# Side-chain replacements in a nanobody against a bacterial DUF488 protein

The starting design is a 125-residue nanobody (VHH) that sets its CDR1 and CDR3 loops against a bacterial DUF488 domain-containing protein. All complexes described here are computed models, and the binding outcomes are predicted from them rather than measured.

Target sequence: MTLFTIGYEGQTPQEFLTWLNYHHVSFVVDVRELPLSRKKGFSKTALSTMLLGNHIEYMNLRGLGTTKEMRTQLKSTGNFKIFSKNYAQTLSERGNDIKTIMDLINSGETVALLCFERDPETCHRSLVANEIKKQDGNGLKIKHIVPAL

Starting design: EVQLVESGGGLVQPGGSLRLSCAASRFTVSAFNLYWVRQAPGKGLEWVSEIYNDTGETKYPDSVKGRFTISRDNAKNTLYLQMNSLRPEDTAVYYCAAKAELKIGDGRRLRRSYRGQGTLVTVSS

Co-folded model of the target and the binder:
Amino acid sequence: MTLFTIGYEGQTPQEFLTWLNYHHVSFVVDVRELPLSRKKGFSKTALSTMLLGNHIEYMNLRGLGTTKEMRTQLKSTGNFKIFSKNYAQTLSERGNDIKTIMDLINSGETVALLCFERDPETCHRSLVANEIKKQDGNGLKIKHIVPAL
Amino acid sequence: EVQLVESGGGLVQPGGSLRLSCAASRFTVSAFNLYWVRQAPGKGLEWVSEIYNDTGETKYPDSVKGRFTISRDNAKNTLYLQMNSLRPEDTAVYYCAAKAELKIGDGRRLRRSYRGQGTLVTVSS
């Protein structure tokens, strides 16, 4: 089984849907602390409405988002390694949210984790995916969808 | 795609034995209550065995109790039905099935139900 991740940076809603459909994504889990966006179509209500109209379920797990303090620290230092360490320490306290995603996968959903950034190496979604893979222990694969231009 | 694929059906003499297999793909069998149903010619669906995902408890109707054994192999993601002392009235298409209800983080309850396409068992001399 494969867990997907995707960022919507640089994508129109239609391009975004195309990538989800290509990978047969059935459930989008939004891991933004605040699911708000100046990019039209990617705030929670607009996004969930579009996804449901295309037979893709949606939920926002705000508890998997980054805190304001973490985002500020990352901006001030530019050091993703320090950010990753700090965020990873909090993952042990987010077990219910991790279990929710694992339950969806094990029930037969094709899950994609959503945040903004195109590059998964600049986004906490890669850390969430790695934790799910670790707790799965059964050969779960991670695929980061990085849309071609 | 989620799939359940039955195999192991065929023609067997009364008193014989047969082992059905049900391979699951794209979901984890241990997350589901698993069961077998059968449909004899001209009849409706009849439940014949169930194994519970949490306890591993098994249940059987009187018509098959002592003759049929349900089991699962989580490492192979596969469900089995061992059928012994077969009788002509056991002739049917046998389906494996899976059901779960999930309470997810936003409070919704998601029901998932899967059923295979069936395998024919004929018990005849």
């Amino acid at each position: 089984m494969t867990l997907f991740t995707i960022g919507y940076e640089g994508q129109t809603p239609q391009e975004f849907l195309t990538w989800l459909n290509y990978h047969h994504v059935s459930f989008v889990v939004d891991v933004r602390e605040l699911p708000l966006s100046r990019k039209k179509g990617f705030s929670k209500t607009a996004l969930s409405t579009m996804l449901l109209g295309n037979h893709i379920e949606y939920m926002n797990l705000r508890g998997l988002g980054t805190t304001k303090e973490m985002r500020t620290q990352l901006k001030s230092t530019g050091n993703f390694k320090i950010f990753s360490k700090n965020y990873a320490q909090t993952l042990s306290e987010r077990g219910n949210d991790i279990k929710t995603i694992m339950d969806l996968i094990n029930s037969g959903e094709t899950v994609a984790l959503l945040c903004f950034e195109r590059d998964p190496e600049t986004c906490h979604r890669s850390l969430v995916a790695n934790e799910i893979k670790k707790q799965d222990g059964n050969g779960l694969k991670i695929k980061h969808i990085v849309p071609a231009l | 795609e989620v799939q359940l694929v039955e195999s192991g059906g065929g023609l067997v003499q009364p008193g014989g034995s047969l082992r059905l297999s049900c391979a699951a793909s794209r979901f984890t069998v241990s997350a589901f209550n698993l069961y077998w149903v059968r449909q004899a010619p001209g009849k409706g669906l009849e439940w014949v065995s169930e194994i519970y995902n949490d306890t591993g408890e098994t249940k059987y109707p009187d018509s098959v109790k002592g003759r049929f054994t349900i089991s699962r192999d989580n490492a192979k993601n596969t469900l089995y039905l061992q059928m012994n002392s077969l009788r002509p009235e056991d002739t049917a298409v046998y389906y494996c099935a899976a059901k779960a209800e999930l309470k997810i983080g936003d409070g919704r309850r998601l029901r998932r139900s899967y059923r295979g396409q069936g395998t024919l068992v004929t018990v005849s001399s």

Numbering is sequential along each chain and follows no antibody scheme. CDR1 sits at the end of a target helix, around N106 and S107, and reaches target T110. CDR3 shares that helix end and extends to a target strand carrying E57, Y58 and M59. Two binder arginines, R108 and R112, form salt bridges with target E57 and E109, respectively.

Every replacement is in the binder. Each variant is made from and compared with the incumbent, the best design so far.

## 1. T28L and L102G

Binder T28 rests against target N106 and hydrogen-bonds to it, including backbone to backbone, while binder L102 lies against target S107. The variant comes out far behind the starting design in the prediction. It has no reliable pose from which to read new contacts. Losing the threonine hydroxyl or stripping the side chain from position 102 could each loosen the hold on the helix end.

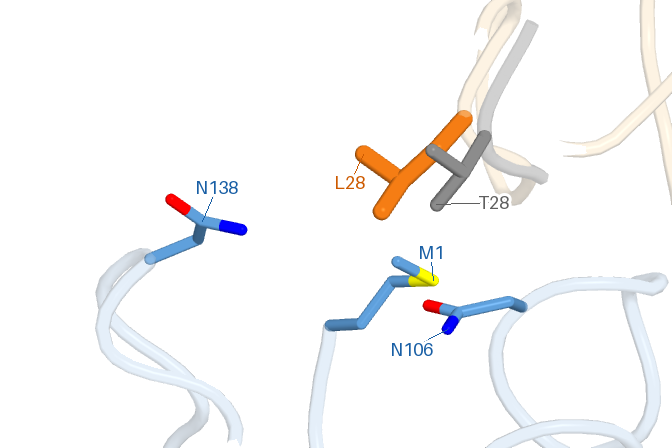
T28L, overlaid on the incumbent's pose near target M1, N106 and N138, with the old side chain gray, the new one orange and target residues blue. In every panel, a dashed line is a polar contact in that particular model; only those that persist from model to model count as bonds in the text.

## 2. L102K and D106I

Binder L102 touches target S107, and binder D106 lies against target M59. In the prediction, this pair comes out far behind. The model cannot place the binder with confidence, so the cause is uncertain, although lysine may be costly where a nonpolar side chain meets the helix.

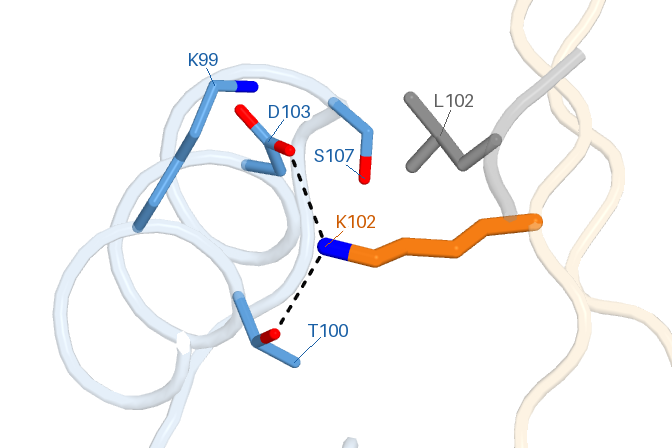
L102K beside target K99, T100, D103 and S107.

## 3. F27W and Y114E

Binder F27 only grazes target M1 and N106 through G108, while binder Y114 hydrogen-bonds to the backbone of target S107. The prediction puts the variant far behind, without a dependable pose. Tryptophan may crowd the helix end, and glutamate probably cannot reproduce the tyrosine's bond.

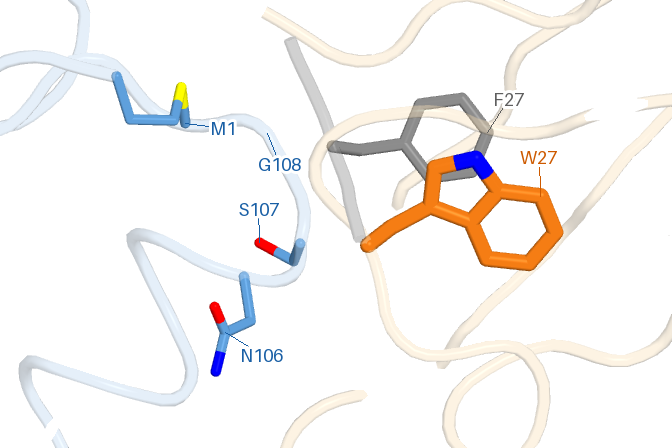
F27W with target M1, N106, S107 and G108.

## 4. F27N and R112A

Binder F27 lightly touches the helix end, and binder R112 pairs with target E109. This variant also comes out far behind in the prediction, and its placement is unresolved. Alanine cannot form the salt bridge, and losing the aromatic ring may unsettle CDR1.

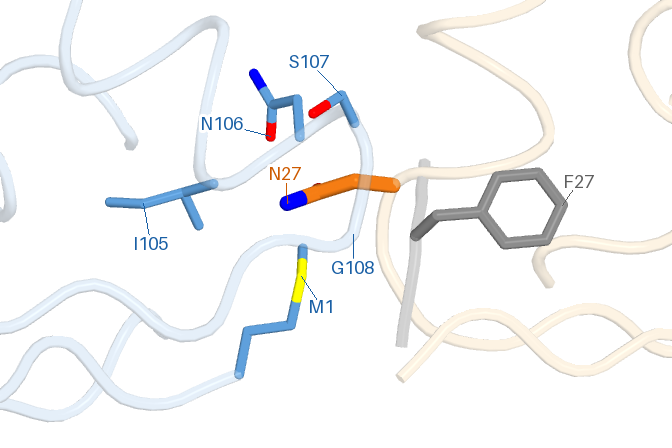
F27N, overlaid on the incumbent's pose near target M1 and I105 through G108.

## 5. R26S and D106F

Binder R26 hydrogen-bonds to target T110, and binder D106 contacts target M59. The variant comes out behind in the prediction, leaving the starting design as the incumbent. No trustworthy pose emerges. Serine may be too short to reach target T110, or phenylalanine too bulky for its place in CDR3.

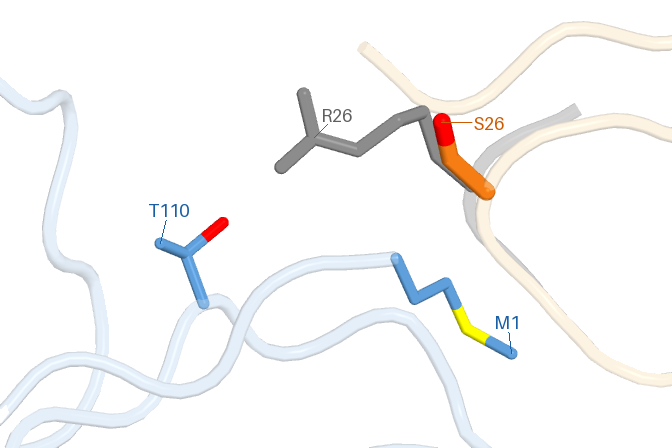
R26S near target M1 and T110.

## 6. T28R and I104L

Binder T28 bonds to target N106, and binder I104 rests on target M59. The variant comes out far ahead in the prediction and becomes the incumbent, carrying both replacements forward.

Binder R28 keeps the backbone bond to target N106, lies along target M1, N106 and N138, forms a salt bridge with target D136 and hydrogen-bonds to the backbone of target N138. Binder L104 meets a hydrophobic patch made of target F27, M59 and L104. Binder F27, A31 and L102 also gain contacts with target S107, N106 and D103, respectively. Arginine's reach and leucine's different branching may together seat the loops more closely, but their contributions cannot be separated.

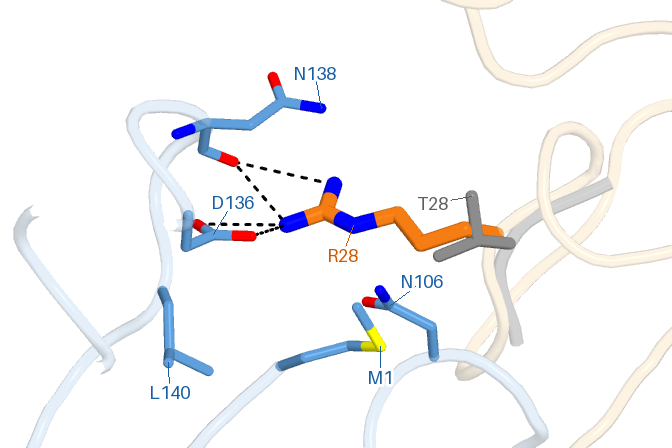
T28R among target M1, N106, D136, N138 and L140.

## 7. R28N and L104K

Binder R28 reaches from target N106 to D136, and binder L104 occupies the hydrophobic patch. Against the new incumbent, the variant comes out far behind in the prediction. Its pose is too uncertain to interpret. Asparagine lacks the charge for a salt bridge, and lysine would probably bring a charge onto a nonpolar surface.

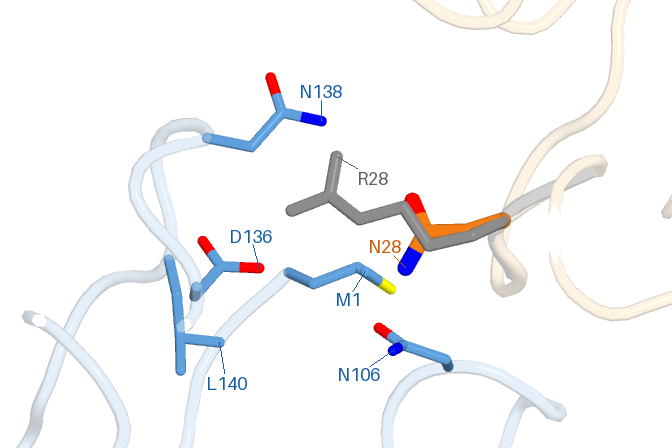
R28N, overlaid on the incumbent's pose near target M1, N106, D136 and N138.

## 8. E101T and G105P

Binder E101 has no persistent target contact, while the backbone of binder G105 hydrogen-bonds to target T100. In the prediction this variant comes out ahead, and both replacements pass into the incumbent.

Binder T101 likewise makes no lasting contact, but P105 nestles against target M59 and T100 in place of the hydrogen bond. Proline adds nonpolar surface and may stiffen CDR3 in a suitable shape. An indirect effect of E101T remains possible.

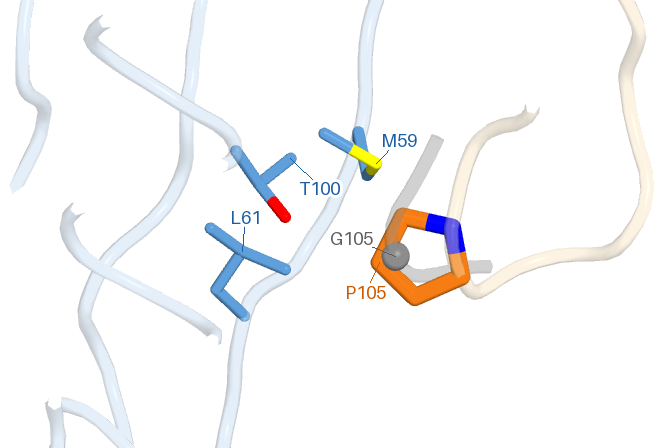
G105P beside target M59, L61 and T100.

## 9. L102F and L104R

Binder L102 now lies against target D103, L104 and S107, and binder L104 covers the hydrophobic patch. The pair comes out far behind in the prediction.

Binder F102 keeps only target D103 and S107. Binder R104 still touches target M59 and forms a salt bridge with target E57, but binder R108 loses its bonds to target E57 and Y58, and binder L110 leaves target F27. The new arginine appears to take over an existing partner while giving up nonpolar contact.

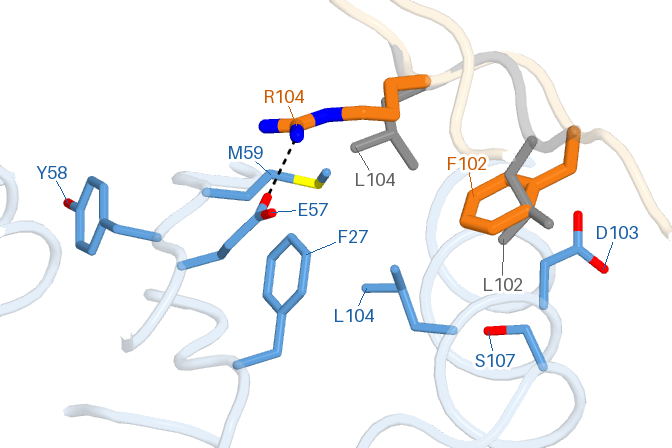
L104R and L102F with target F27, E57, Y58, M59, D103, L104 and S107.

## 10. L102T and P105T

Binder L102 rests on the target helix, and binder P105 on target M59 and T100. With two threonines, the design comes out far behind in the prediction. Binder T102 retains only target D103, and binder T105 merely brushes its target neighbours. Small polar side chains probably fill this space poorly, and the loop also loses proline's restraint.

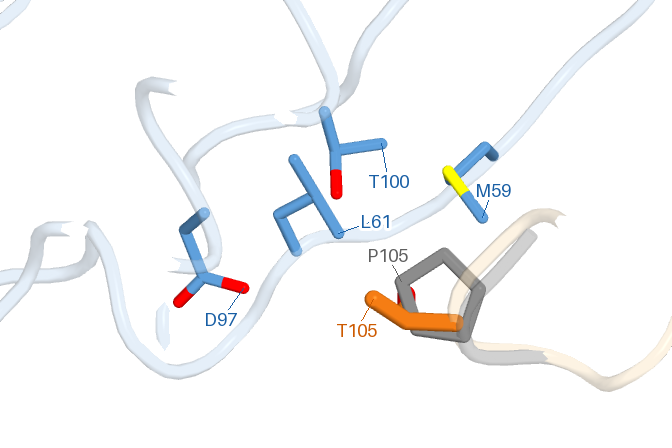
P105T near target M59, L61, D97 and T100.

## 11. F32M and L110A

Binder F32 contacts target S107, and binder L110 contacts target F27. The prediction places this variant behind. Binder M32 only skims target S107, binder A110 has no stable contact, and binder L102 also loses target S107. Thinner packing at the helix end, the hydrophobic patch or both is the likely cost.

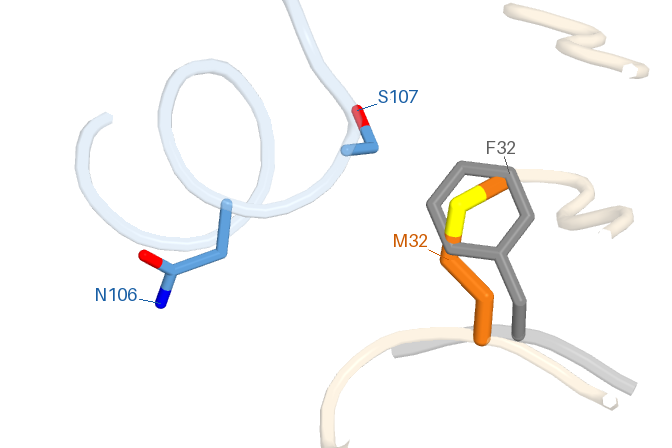
F32M beside target N106 and S107.

## 12. R28H and Y114V

Binder R28 pairs with target D136, and binder Y114 bonds to the backbone of target S107. The variant comes out behind in the prediction. Histidine preserves the packing and backbone bond at position 28, but not the salt bridge. Valine makes no consistent contact, and binder R112 now bonds to the target S107 backbone, apparently without making up for the losses.

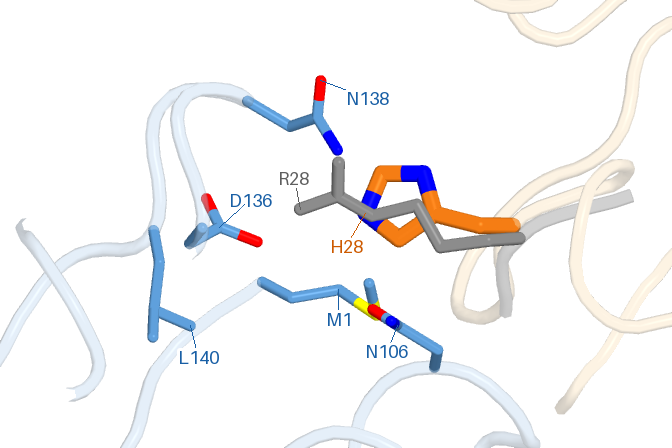
R28H among target M1, N106, D136, N138 and L140.

## 13. R28T and A31L

Binder R28 contacts target M1, N106, D136 and N138, whereas binder A31 touches only target N106. The variant comes out about level in the prediction, and the incumbent is retained.

Binder T28 holds only target N106, but binder L31 spreads across target D103, N106 and S107, and binder P105 gains target L61. The broader packing may offset the lost arginine contacts.

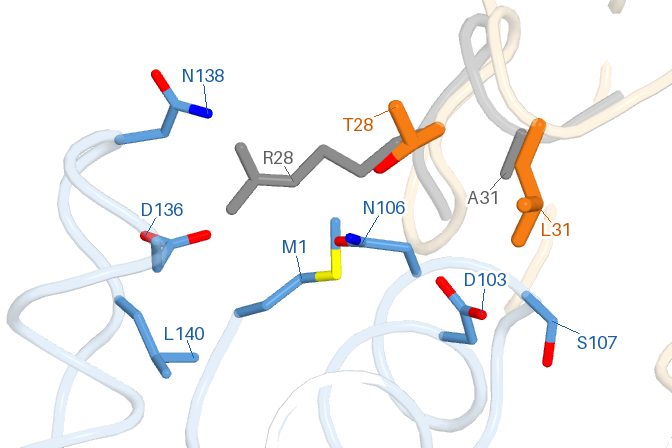
R28T and A31L with target M1, D103, N106, S107, D136 and N138.

## 14. R28S and D106V

Binder R28 carries the salt bridge to target D136, while binder D106 now only grazes target M59. In the prediction, the pair comes out behind. Binder S28 bonds to target N106 alone, and binder V106 makes no lasting contact. Binder L110 gains target E109, but binder A31 loses target N106 and binder P105 loses target T100, suggesting that both loops sit less snugly.

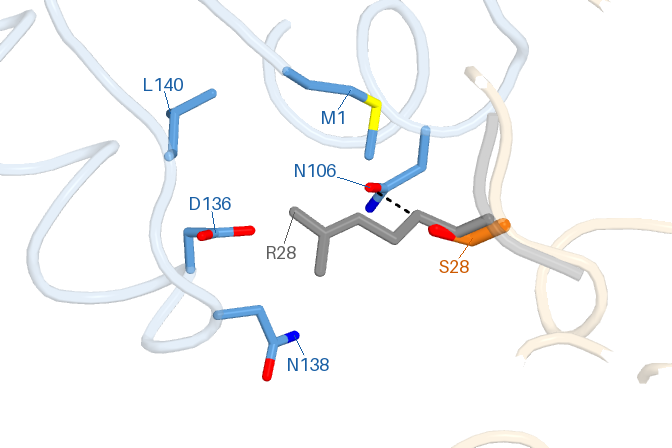
R28S near target M1, N106, D136, N138 and L140.

## 15. R28T and D106G

Binder R28 spans target N106 and D136, and binder D106 sits at the edge of target M59. This variant comes out behind in the prediction. Binder T28 keeps only target N106, and binder G106 has no regular contact. Binder A31 loses target N106, and binder L104 loses target M59.

Because R28T came out level when paired with A31L, the difference lies in the accompanying replacement. Leucine at 31 may compensate for the missing arginine, glycine may slacken CDR3, or both.

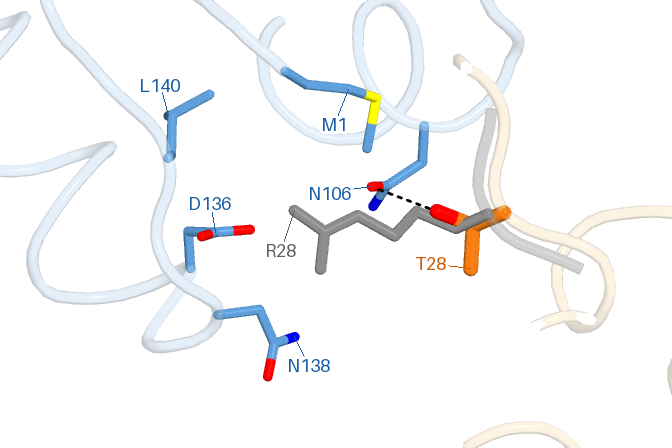
R28T beside target M1, N106, D136, N138 and L140.

## The final design and what the target favors

The best design overall is variant 8, which carries T28R, E101T, I104L and G105P. It comes out far ahead of the starting design in the prediction, with a confidently modelled interface.

Final design: EVQLVESGGGLVQPGGSLRLSCAASRFRVSAFNLYWVRQAPGKGLEWVSEIYNDTGETKYPDSVKGRFTISRDNAKNTLYLQMNSLRPEDTAVYYCAAKATLKLPDGRRLRRSYRGQGTLVTVSS

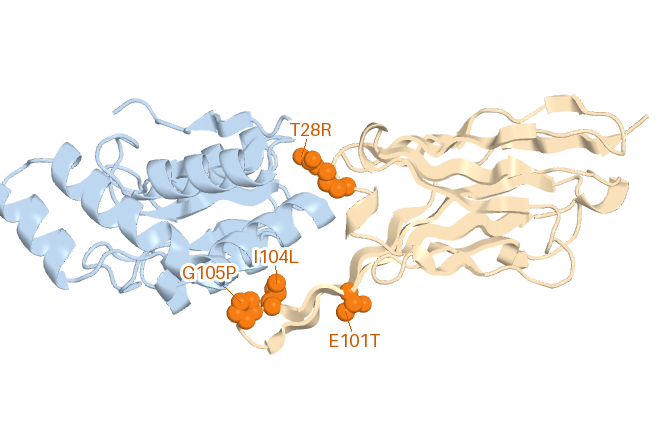
The whole final complex, with the target pale blue, the binder pale orange and side chains that differ from the start as orange spheres.

In CDR1, the predictions favor arginine at binder position 28, which bonds to the backbone of target N106 and reaches target D136. Threonine there does about as well when accompanied by leucine at 31. In CDR3, they favor moderately sized nonpolar side chains: binder L102 on the target helix, binder L104 and L110 on the patch around target F27, and binder P105 against target M59 and T100.

The favored design also keeps aromatic binder F27, F32 and Y114 around target S107, and binder R26, R108 and R112 paired with target T110, E57 and E109, respectively. Since all replacements came in pairs, these individual preferences are inferred. The predictions disfavor variants that put charged or polar side chains at binder positions 102, 104 or 105, trim the surrounding aromatics and arginines without adding packing, or gain a salt bridge by displacing one already in place.